# Tuning a minibinder against a YdhG-like protein

A binding site that mixes aromatic side chains with charged and polar groups poses a chemical problem: a binder has to cover the greasy surfaces without stripping water from polar atoms and leaving them unpaired. Here that site belonged to the YdhG-like domain-containing protein from Faecalicatena contorta, and the sequence used may be one domain of it.

Target: MWKCPRCGREFKNTNQDHYCGEINTIDEYIANQPAEVQPLLQSVRETIHAAAPDAAEKISWQMPTFWQGENIVHFAAFKKHIGLFPGGEAVGVFADRLEGYKTSKGTIQFPLEKPIDHNMIADIVRWRVEQAKGGKSTFSEPVKRERYAMPDFMAAALDKTNLWESYRARPPYQQNDYIGWITRGRQEETRQKRLVQMLEELQAGDAYMGMAYNAKGRE

Starting 94-residue minibinder: QDEDESAEELFAKALSNFSNKDREELEKIYKALKSEKATLSSIKKLMTSPDQIKVLKSKPSIEIIKLLKKMFENSSKQVLKKVEEVFKFVEKLQ

In silico complex, binder last:
Amino acid sequence: MWKCPRCGREFKNTNQDHYCGEINTIDEYIANQPAEVQPLLQSVRETIHAAAPDAAEKISWQMPTFWQGENIVHFAAFKKHIGLFPGGEAVGVFADRLEGYKTSKGTIQFPLEKPIDHNMIADIVRWRVEQAKGGKSTFSEPVKRERYAMPDFMAAALDKTNLWESYRARPPYQQNDYIGWITRGRQEETRQKRLVQMLEELQAGDAYMGMAYNAKGRE
Amino acid sequence: QDEDESAEELFAKALSNFSNKDREELEKIYKALKSEKATLSSIKKLMTSPDQIKVLKSKPSIEIIKLLKKMFENSSKQVLKKVEEVFKFVEKLQ
């Protein structure tokens, strides 16, 4: 049994090949790559930044990521190429310009043996930024499971509608997550809209946060 | 497909089939499998949350979980138990 000293994961074999390291920034990601590709990664990073100047940098799935209301693009170094991950719609829109490139539904491979086409990367990123604006992302913050106290306003609403029995019949995770979801609303109007949605779902018994759900069992 | 593609490359390609929101939800599972601090109980609680159930019900999610199973196949007994519980849960949702 071997525990990786960098990430703490346990493996059967010493020095087992695996996803390793706590990488939190694009700087850290690039620093962990072979020295010969680091300048190339920096140049791709700068190209993406210039095309999406309002995007924030982050790490997602261990890959450099640019985020502007939603993930705009990921990129990463591989053995023989730089991978760009703009999503399947972008690959489709740019299909004519991508002739001669290895692609999948949502990825593009830029071979290390050829000069990187920074203009194409920039155009793809600009298109993604405009798509994210026009498509009206419904992205919400990820929710960690925490234990929430029942707020007075929700308790009062359950009393007024006589839905306590329906609420308590839900699995504990649903009871707790309803509270978290409703109280995360930054505006009073949002909190009230979410409260109304919960009450409607409890009344009907066939949904949970907009998803199909049978109150007597699970789908 | 390039015969030299790593499990990491295959994983990244499979992720391209998800929306940005769904990839973010799946990443929580990946982080929990990777973390030695995340217990079997904590992963069961995570994967039963409403946002996770929504994503994990989708058919592309079974492919991601199969790839995660392969990526962690040489891991400790504790990690393998977590992976197996996630895989079973996702299959049940299909």
């Amino acid at each position: 049994m071997w525990k990786c000293p960098r990430c703490g994961r346990e493996f059967k074999n010493t020095n087992q090949d695996h996803y390793c390291g706590e990488i939190n920034t694009i700087d850290e990601y690039i620093a962990n790559q072979p020295a010969e590709v680091q300048p190339l990664l920096q140049s791709v990073r700068e190209t993406i930044h210039a095309a999406a100047p309002d995007a924030a940098e982050k790490i997602s799935w261990q890959m450099p990521t640019f985020w502007q209301g939603e993930n705009i693009v990921h990129f990463a170094a591989f053995k023989k190429h730089i991978g760009l991950f703009p999503g399947g719609e972008a690959v489709g829109v740019f299909a004519d310009r991508l002739e001669g490139y290895k692609t999948s539904k949502g990825t593009i491979q830029f071979p290390l043996e050829k000069p990187i086409d920074h203009n194409m990367i920039a155009d793809i990123v600009r298109w993604r930024v405009e798509q994210a604006k026009g498509g009206k992302s419904t992205f919400s913050e990820p929710v960690k499971r925490e234990r929430y106290a029942m707020p007075d306003f929700m308790a009062a609403a359950l009393d007024k509608t006589n839905l306590w029995e329906s609420y308590r019949a839900r699995p504990p995770y649903q009871q707790n997550d309803y509270i978290g979801w409703i109280t995360r609303g930054r505006q009073e109007e949002t909190r009230q809209k979410r409260l109304v949605q919960m009450l409607e779902e409890l009344q009907a018994g066939d949904a949970y946060m907009g998803m199909a759900y049978n109150a007597k069992g699970r789908e | 497909q390039d015969e030299d593609e790593s499990a990491e490359e295959l994983f990244a390609k499979a992720l391209s089939n998800f929306s940005n929101k769904d990839r973010e939800e799946l990443e929580k599972i990946y982080k929990a499998l990777k973390s030695e601090k995340a217990t079997l109980s904590s992963i069961k609680k995570l994967m039963t949350s409403p946002d996770q159930i929504k994503v994990l019900k989708s058919k592309p999610s079974i492919e991601i979980i199969k790839l995660l199973k392969k990526m962690f196949e040489n891991s400790s007994k504790q990690v393998l138990k977590k992976v197996e519980e996630v895989f079973k849960f996702v299959e049940k949702l299909q």

All structures were computed, and every verdict on binding came from a prediction about the interface, not from a measurement. Each variant was built on the best design so far, the incumbent, and compared with it. The starting design had no reliable placement on the target.

## 1. p.Asn74Ser

This substitution shortened a polar side chain in a binder loop, where Asn74 had no assignable partner. Affinity was expected to stay about level. The binder's position remained uncertain, and the starting design remained the incumbent.

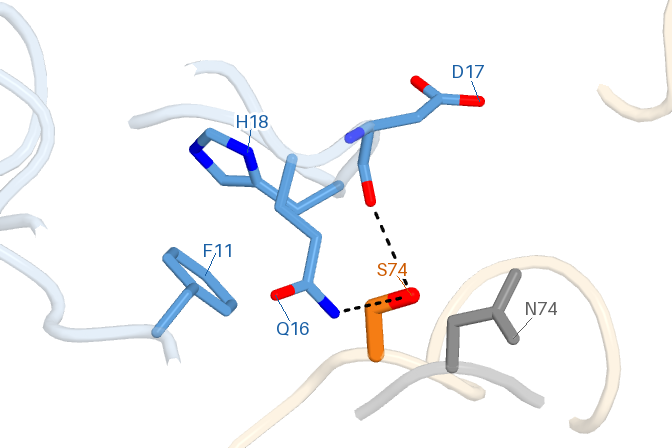
Binder p.Asn74Ser near target Phe11, Gln16, Asp17 and His18, with the old side chain gray, the new one orange and target residues blue. In every panel, a dashed line is a polar contact in that particular model; the text follows the consensus of the predictions, so the two can differ.

## 2. p.Glu9Asp

Binder Glu9, in the first helix and without dependable contacts, lost one methylene but kept its charge. This was expected to reduce affinity. No trustworthy pose emerged to explain why.

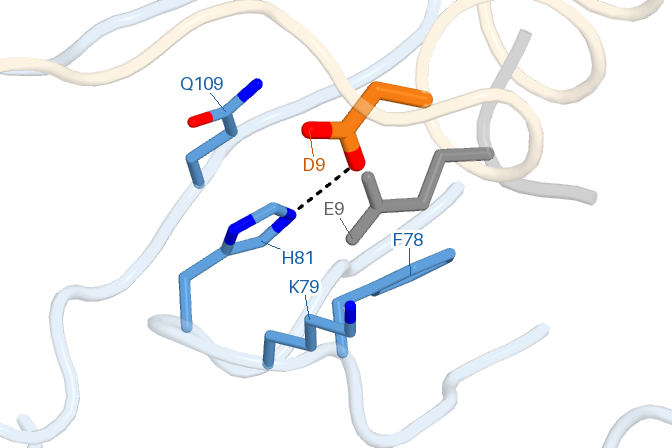
Binder p.Glu9Asp with target Phe78, Lys79, His81 and Gln109.

## 3. p.Glu9Val

The same glutamate became a small, branched hydrophobe. The prediction was for reduced affinity, with docking still unresolved. Valine generally suits helices less well than glutamate, though that need not have been the cause.

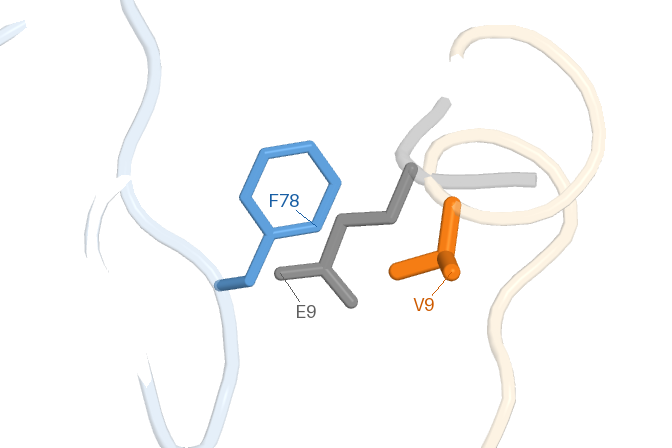
Binder p.Glu9Val near target Phe78, with the old binder laid onto the new pose.

## 4. p.Glu27Met

In the binder's second helix, Glu27 had no established partner when it gave way to flexible, uncharged methionine. Affinity was expected to fall. The complex stayed ill-defined, so no particular contact could be blamed.

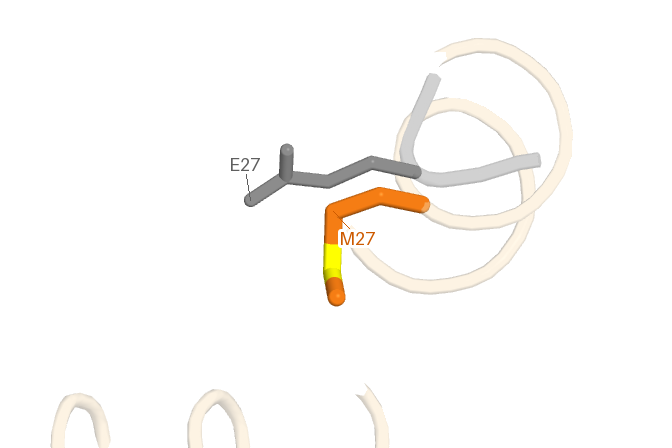
Binder p.Glu27Met, with the old binder laid onto the new pose and no target residue close enough to draw.

## 5. p.Glu9Ile

Isoleucine offered more hydrocarbon than valine in place of the binder's still unplaced Glu9. It was expected to reduce affinity, and the extra bulk brought no settled pose.

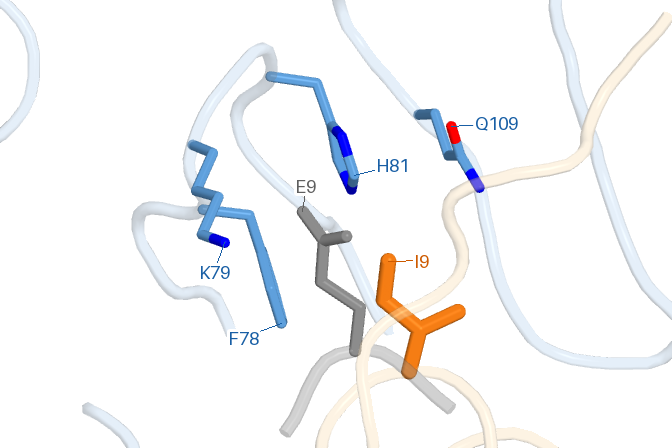
Binder p.Glu9Ile with target Phe78, Lys79, His81 and Gln109.

## 6. p.Asp2Pro

Proline replaced binder Asp2, whose contacts at the start of the first helix were unknown. Little change in affinity was expected, and the incumbent stayed. Pro2 had no consistent target partner. A helix's first turn usually tolerates proline, which may explain the indifference.

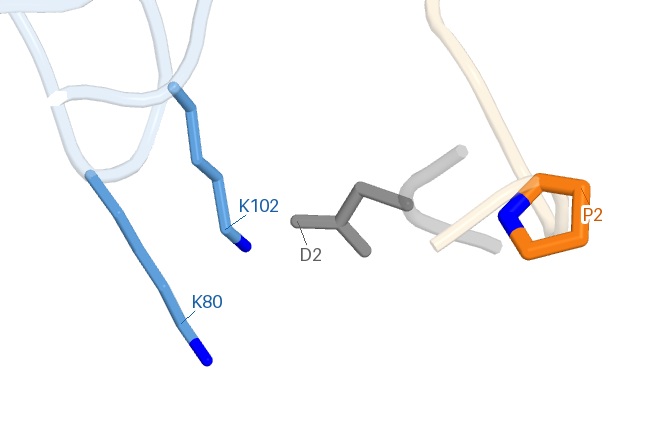
Binder p.Asp2Pro with target Lys80 and Lys102.

## 7. p.Glu27Ile

Binder Glu27, still without known contacts, was exchanged for a branched hydrophobe. Reduced affinity was the expected result, and the pose remained unreliable. Both this and methionine removed a carboxylate, so polar chemistry may have mattered here.

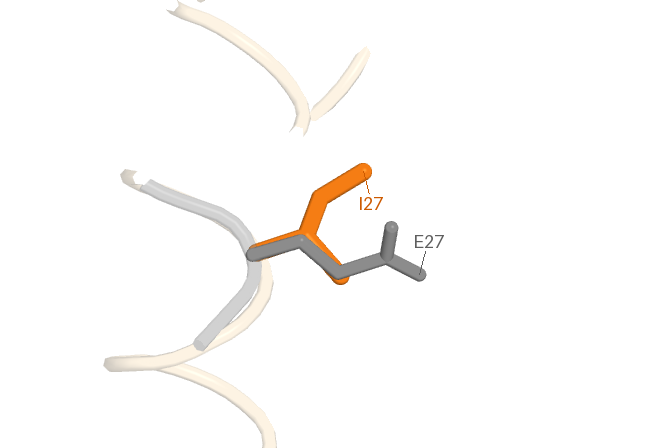
Binder p.Glu27Ile, with the old binder laid onto the new pose and no target residue close enough to draw.

## 8. p.Glu9Gly

This substitution removed the side chain of binder Glu9, for which no partner had been established. Predicted affinity was essentially unchanged, and the variant was not kept. Gly9 only grazed target Phe78. Because glycine is uncharged and a poor helix former, neither charge nor helix preference alone explained the other results at this position.

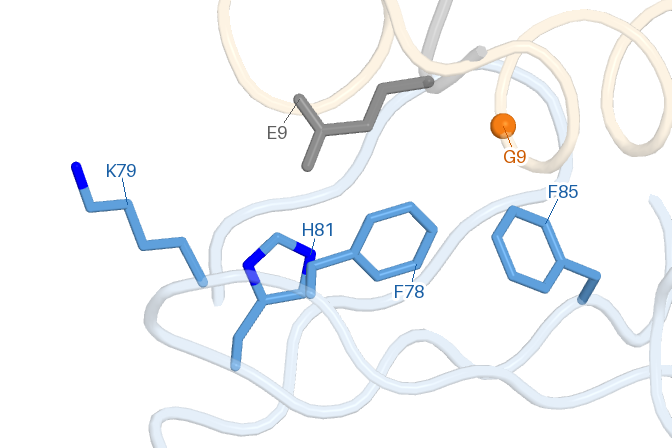
Binder p.Glu9Gly with target Phe78, Lys79, His81 and Phe85.

## 9. p.Glu36Gly

Glu36, in a binder loop with no assignable contacts, became flexible glycine. This was expected to leave affinity much as it was. Docking stayed uncertain, and the starting design was retained.

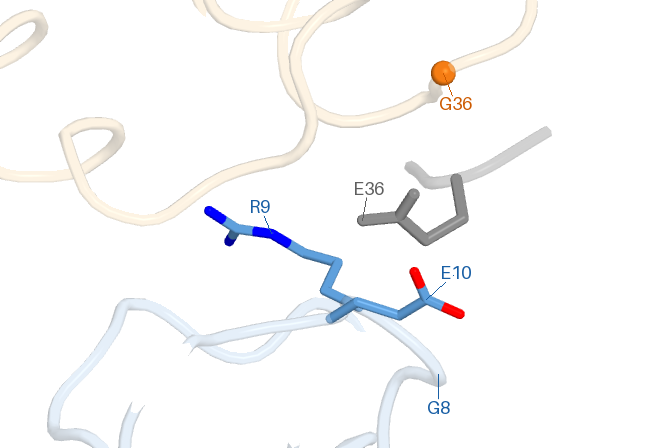
Binder p.Glu36Gly with target Gly8, Arg9 and Glu10.

## 10. p.Ala12Tyr

Binder Ala12, a small first-helix residue with no defined partner, gained a phenol ring. The substitution was expected to enhance affinity, and this variant became the incumbent.

Tyr12 packed against target Met63, Phe78 and Phe85 and hydrogen-bonded to the backbone of target Trp61. It probably acted as an anchor, burying a ring among nonpolar side chains while keeping a polar partner.

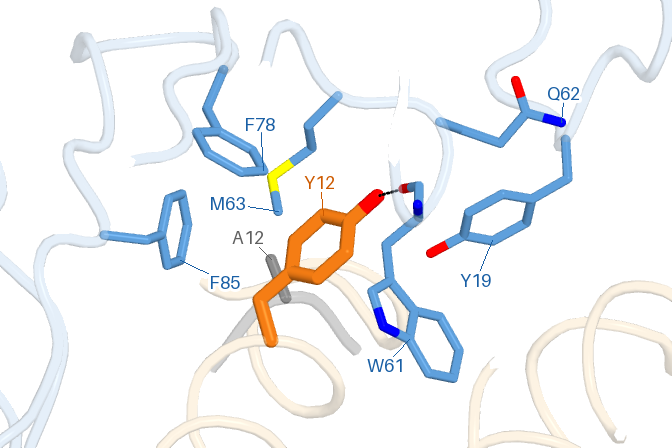
Binder p.Ala12Tyr with target Trp61, Met63, Phe78 and Phe85.

## 11. p.Glu27Asp

In the new incumbent, binder Glu27 lay against target Ser60 and Trp61, hydrogen-bonding to Ser60 and to the Trp61 backbone. Shortening it to aspartate was expected to reduce affinity sharply.

The binder no longer had a dependable pose. Since the charge was preserved, reach was the likely problem. Methionine and isoleucine, tried in the earlier background, would have lacked the hydrogen-bonding group instead.

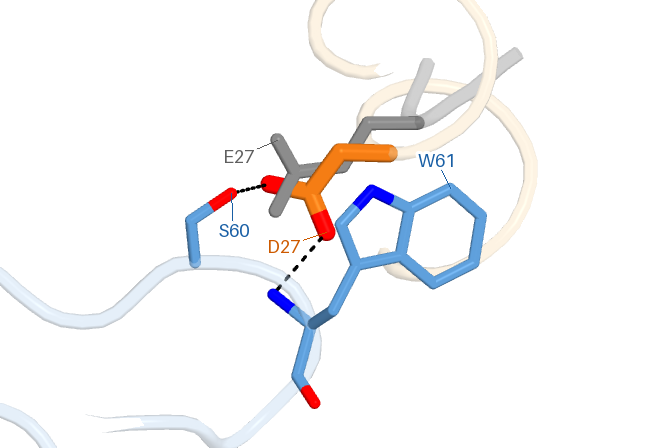
Binder p.Glu27Asp with target Ser60 and Trp61.

## 12. p.Glu8Arg

Binder Glu8, in the first helix, made no steady contact before its charge was reversed. Enhanced affinity was predicted, and Arg8 joined Tyr12 in the incumbent.

The arginine formed a salt bridge with target Asp17, hydrogen-bonded to the backbone of target Ala77 and rested against target Phe78. Its long stem and positive, hydrogen-donating tip apparently suited this mixed patch better than an acid did.

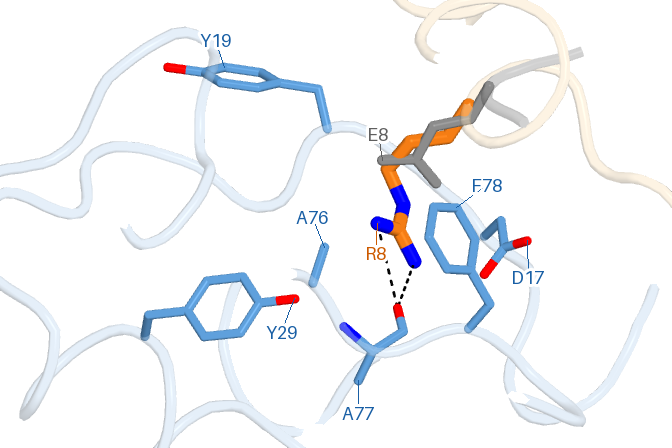
Binder p.Glu8Arg with target Asp17, Ala77 and Phe78.

## 13. p.Glu5Leu

Leucine replaced binder Glu5, a first-helix residue that formed a salt bridge with target Lys102. Affinity was expected to decline, so Glu5 stayed.

Leu5 found no lasting partner. Elsewhere, binder Lys13 met target Ser104 and binder Tyr30 hydrogen-bonded to target Gln62, but these gains apparently did not offset the lost ion pair.

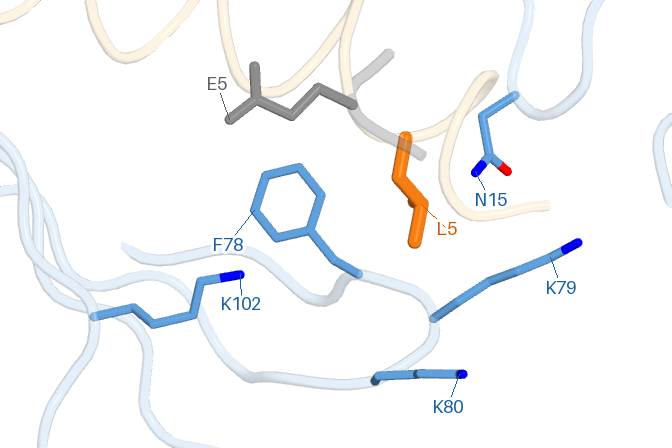
Binder p.Glu5Leu with target Phe78, Lys79 and Lys102.

## 14. p.Asp4Val

Binder Asp4, early in the first helix, merely brushed target Lys80. Replacing it with valine was expected to reduce affinity, and the variant was dropped.

Val4 had no stable contact, and the binder shifted, bringing its Lys13 against target Ser104 and its Lys34 against target Gln62. These contacts did not clearly explain the loss; removing an acid that favors a helix's N-terminal end may have contributed.

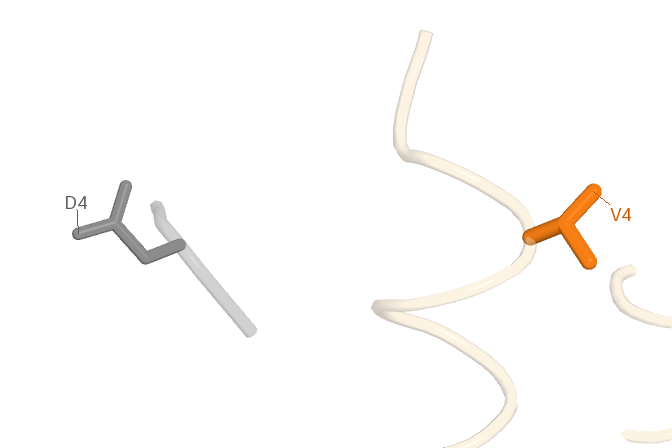
Binder p.Asp4Val, with the old binder laid onto the new pose and no target residue close enough to draw.

## 15. p.Ser16Phe

Binder Ser16, one helical turn beyond Tyr12, touched target Gly106. Phenylalanine in its place was expected to enhance affinity greatly, giving a new incumbent.

Phe16 nestled against target Met63, His74, Phe85, Gly106 and Thr107, probably filling space that serine left open and extending the cluster around Tyr12. The pose also moved: binder Asp2 formed a salt bridge with target Lys79, while binder Glu5 packed against target Phe78 and hydrogen-bonded to the Lys79 backbone.

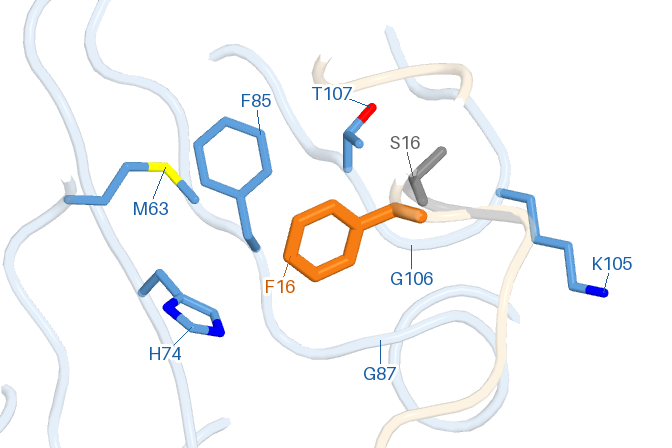
Binder p.Ser16Phe with target Met63, His74, Phe85, Gly106 and Thr107, the old binder laid onto the new pose.

## 16. p.Tyr30Phe

Binder Tyr30, in the second helix, leaned on target Trp61 and Gln62. Removing its hydroxyl made no appreciable difference to expected affinity, and the incumbent was kept.

Phe30 contacted target Tyr19 and Trp61. The pose shifted, and binder Asp2 and Glu5 lost their newly gained contacts. This suggested that neither the hydroxyl nor those peripheral interactions were essential.

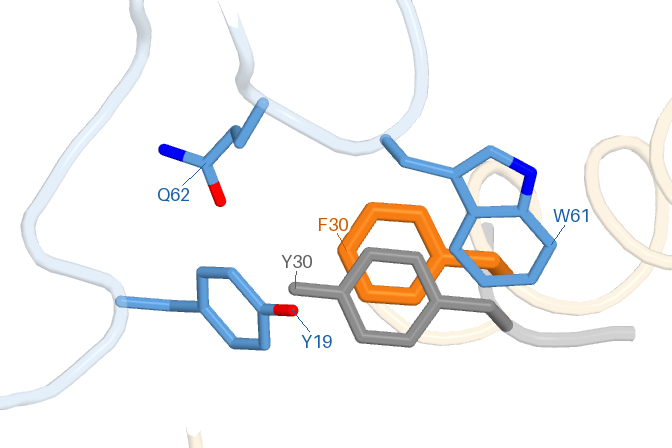
Binder p.Tyr30Phe with target Tyr19, Trp61 and Gln62.

## The resulting design

The best design was variant 15, carrying p.Glu8Arg/p.Ala12Tyr/p.Ser16Phe. It had a confidently modelled interface and was expected to bind far more strongly than the start.

Final sequence: QDEDESARELFYKALFNFSNKDREELEKIYKALKSEKATLSSIKKLMTSPDQIKVLKSKPSIEIIKLLKKMFENSSKQVLKKVEEVFKFVEKLQ

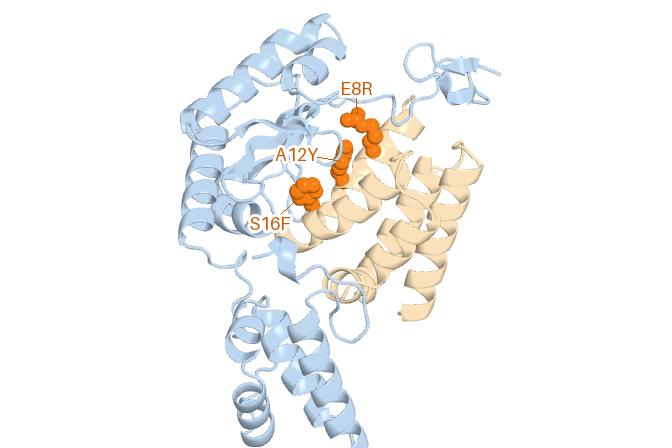
The final complex, with the target pale blue, the binder pale orange and the side chains that differ from the start as orange spheres.

## What this target wants from a binder

The predictions favored two aromatic anchors on the binder's first helix: Tyr12, packing among target Met63, Phe78 and Phe85 with a backbone hydrogen bond to target Trp61, and Phe16, reaching from the same cluster toward target His74 and Thr107. A long, positive side chain suited binder position 8. In the final model, Arg8 kept its contacts with target Ala77 and Phe78, though not its salt bridge.

Target Trp61 was the other hub, surrounded by binder Phe11, Leu15, Leu26, Glu27 and Tyr30. The predictions favored a full-length glutamate at binder position 27, hydrogen-bonding to target Ser60 and the Trp61 backbone, while position 30 accepted either tyrosine or phenylalanine.

They disfavored shortening Glu27, putting aspartate at position 9, and the aliphatic replacements tried for the binder's acids at positions 4, 5, 9 and 27. Added nonpolar bulk was favored where it met a matching surface on the target.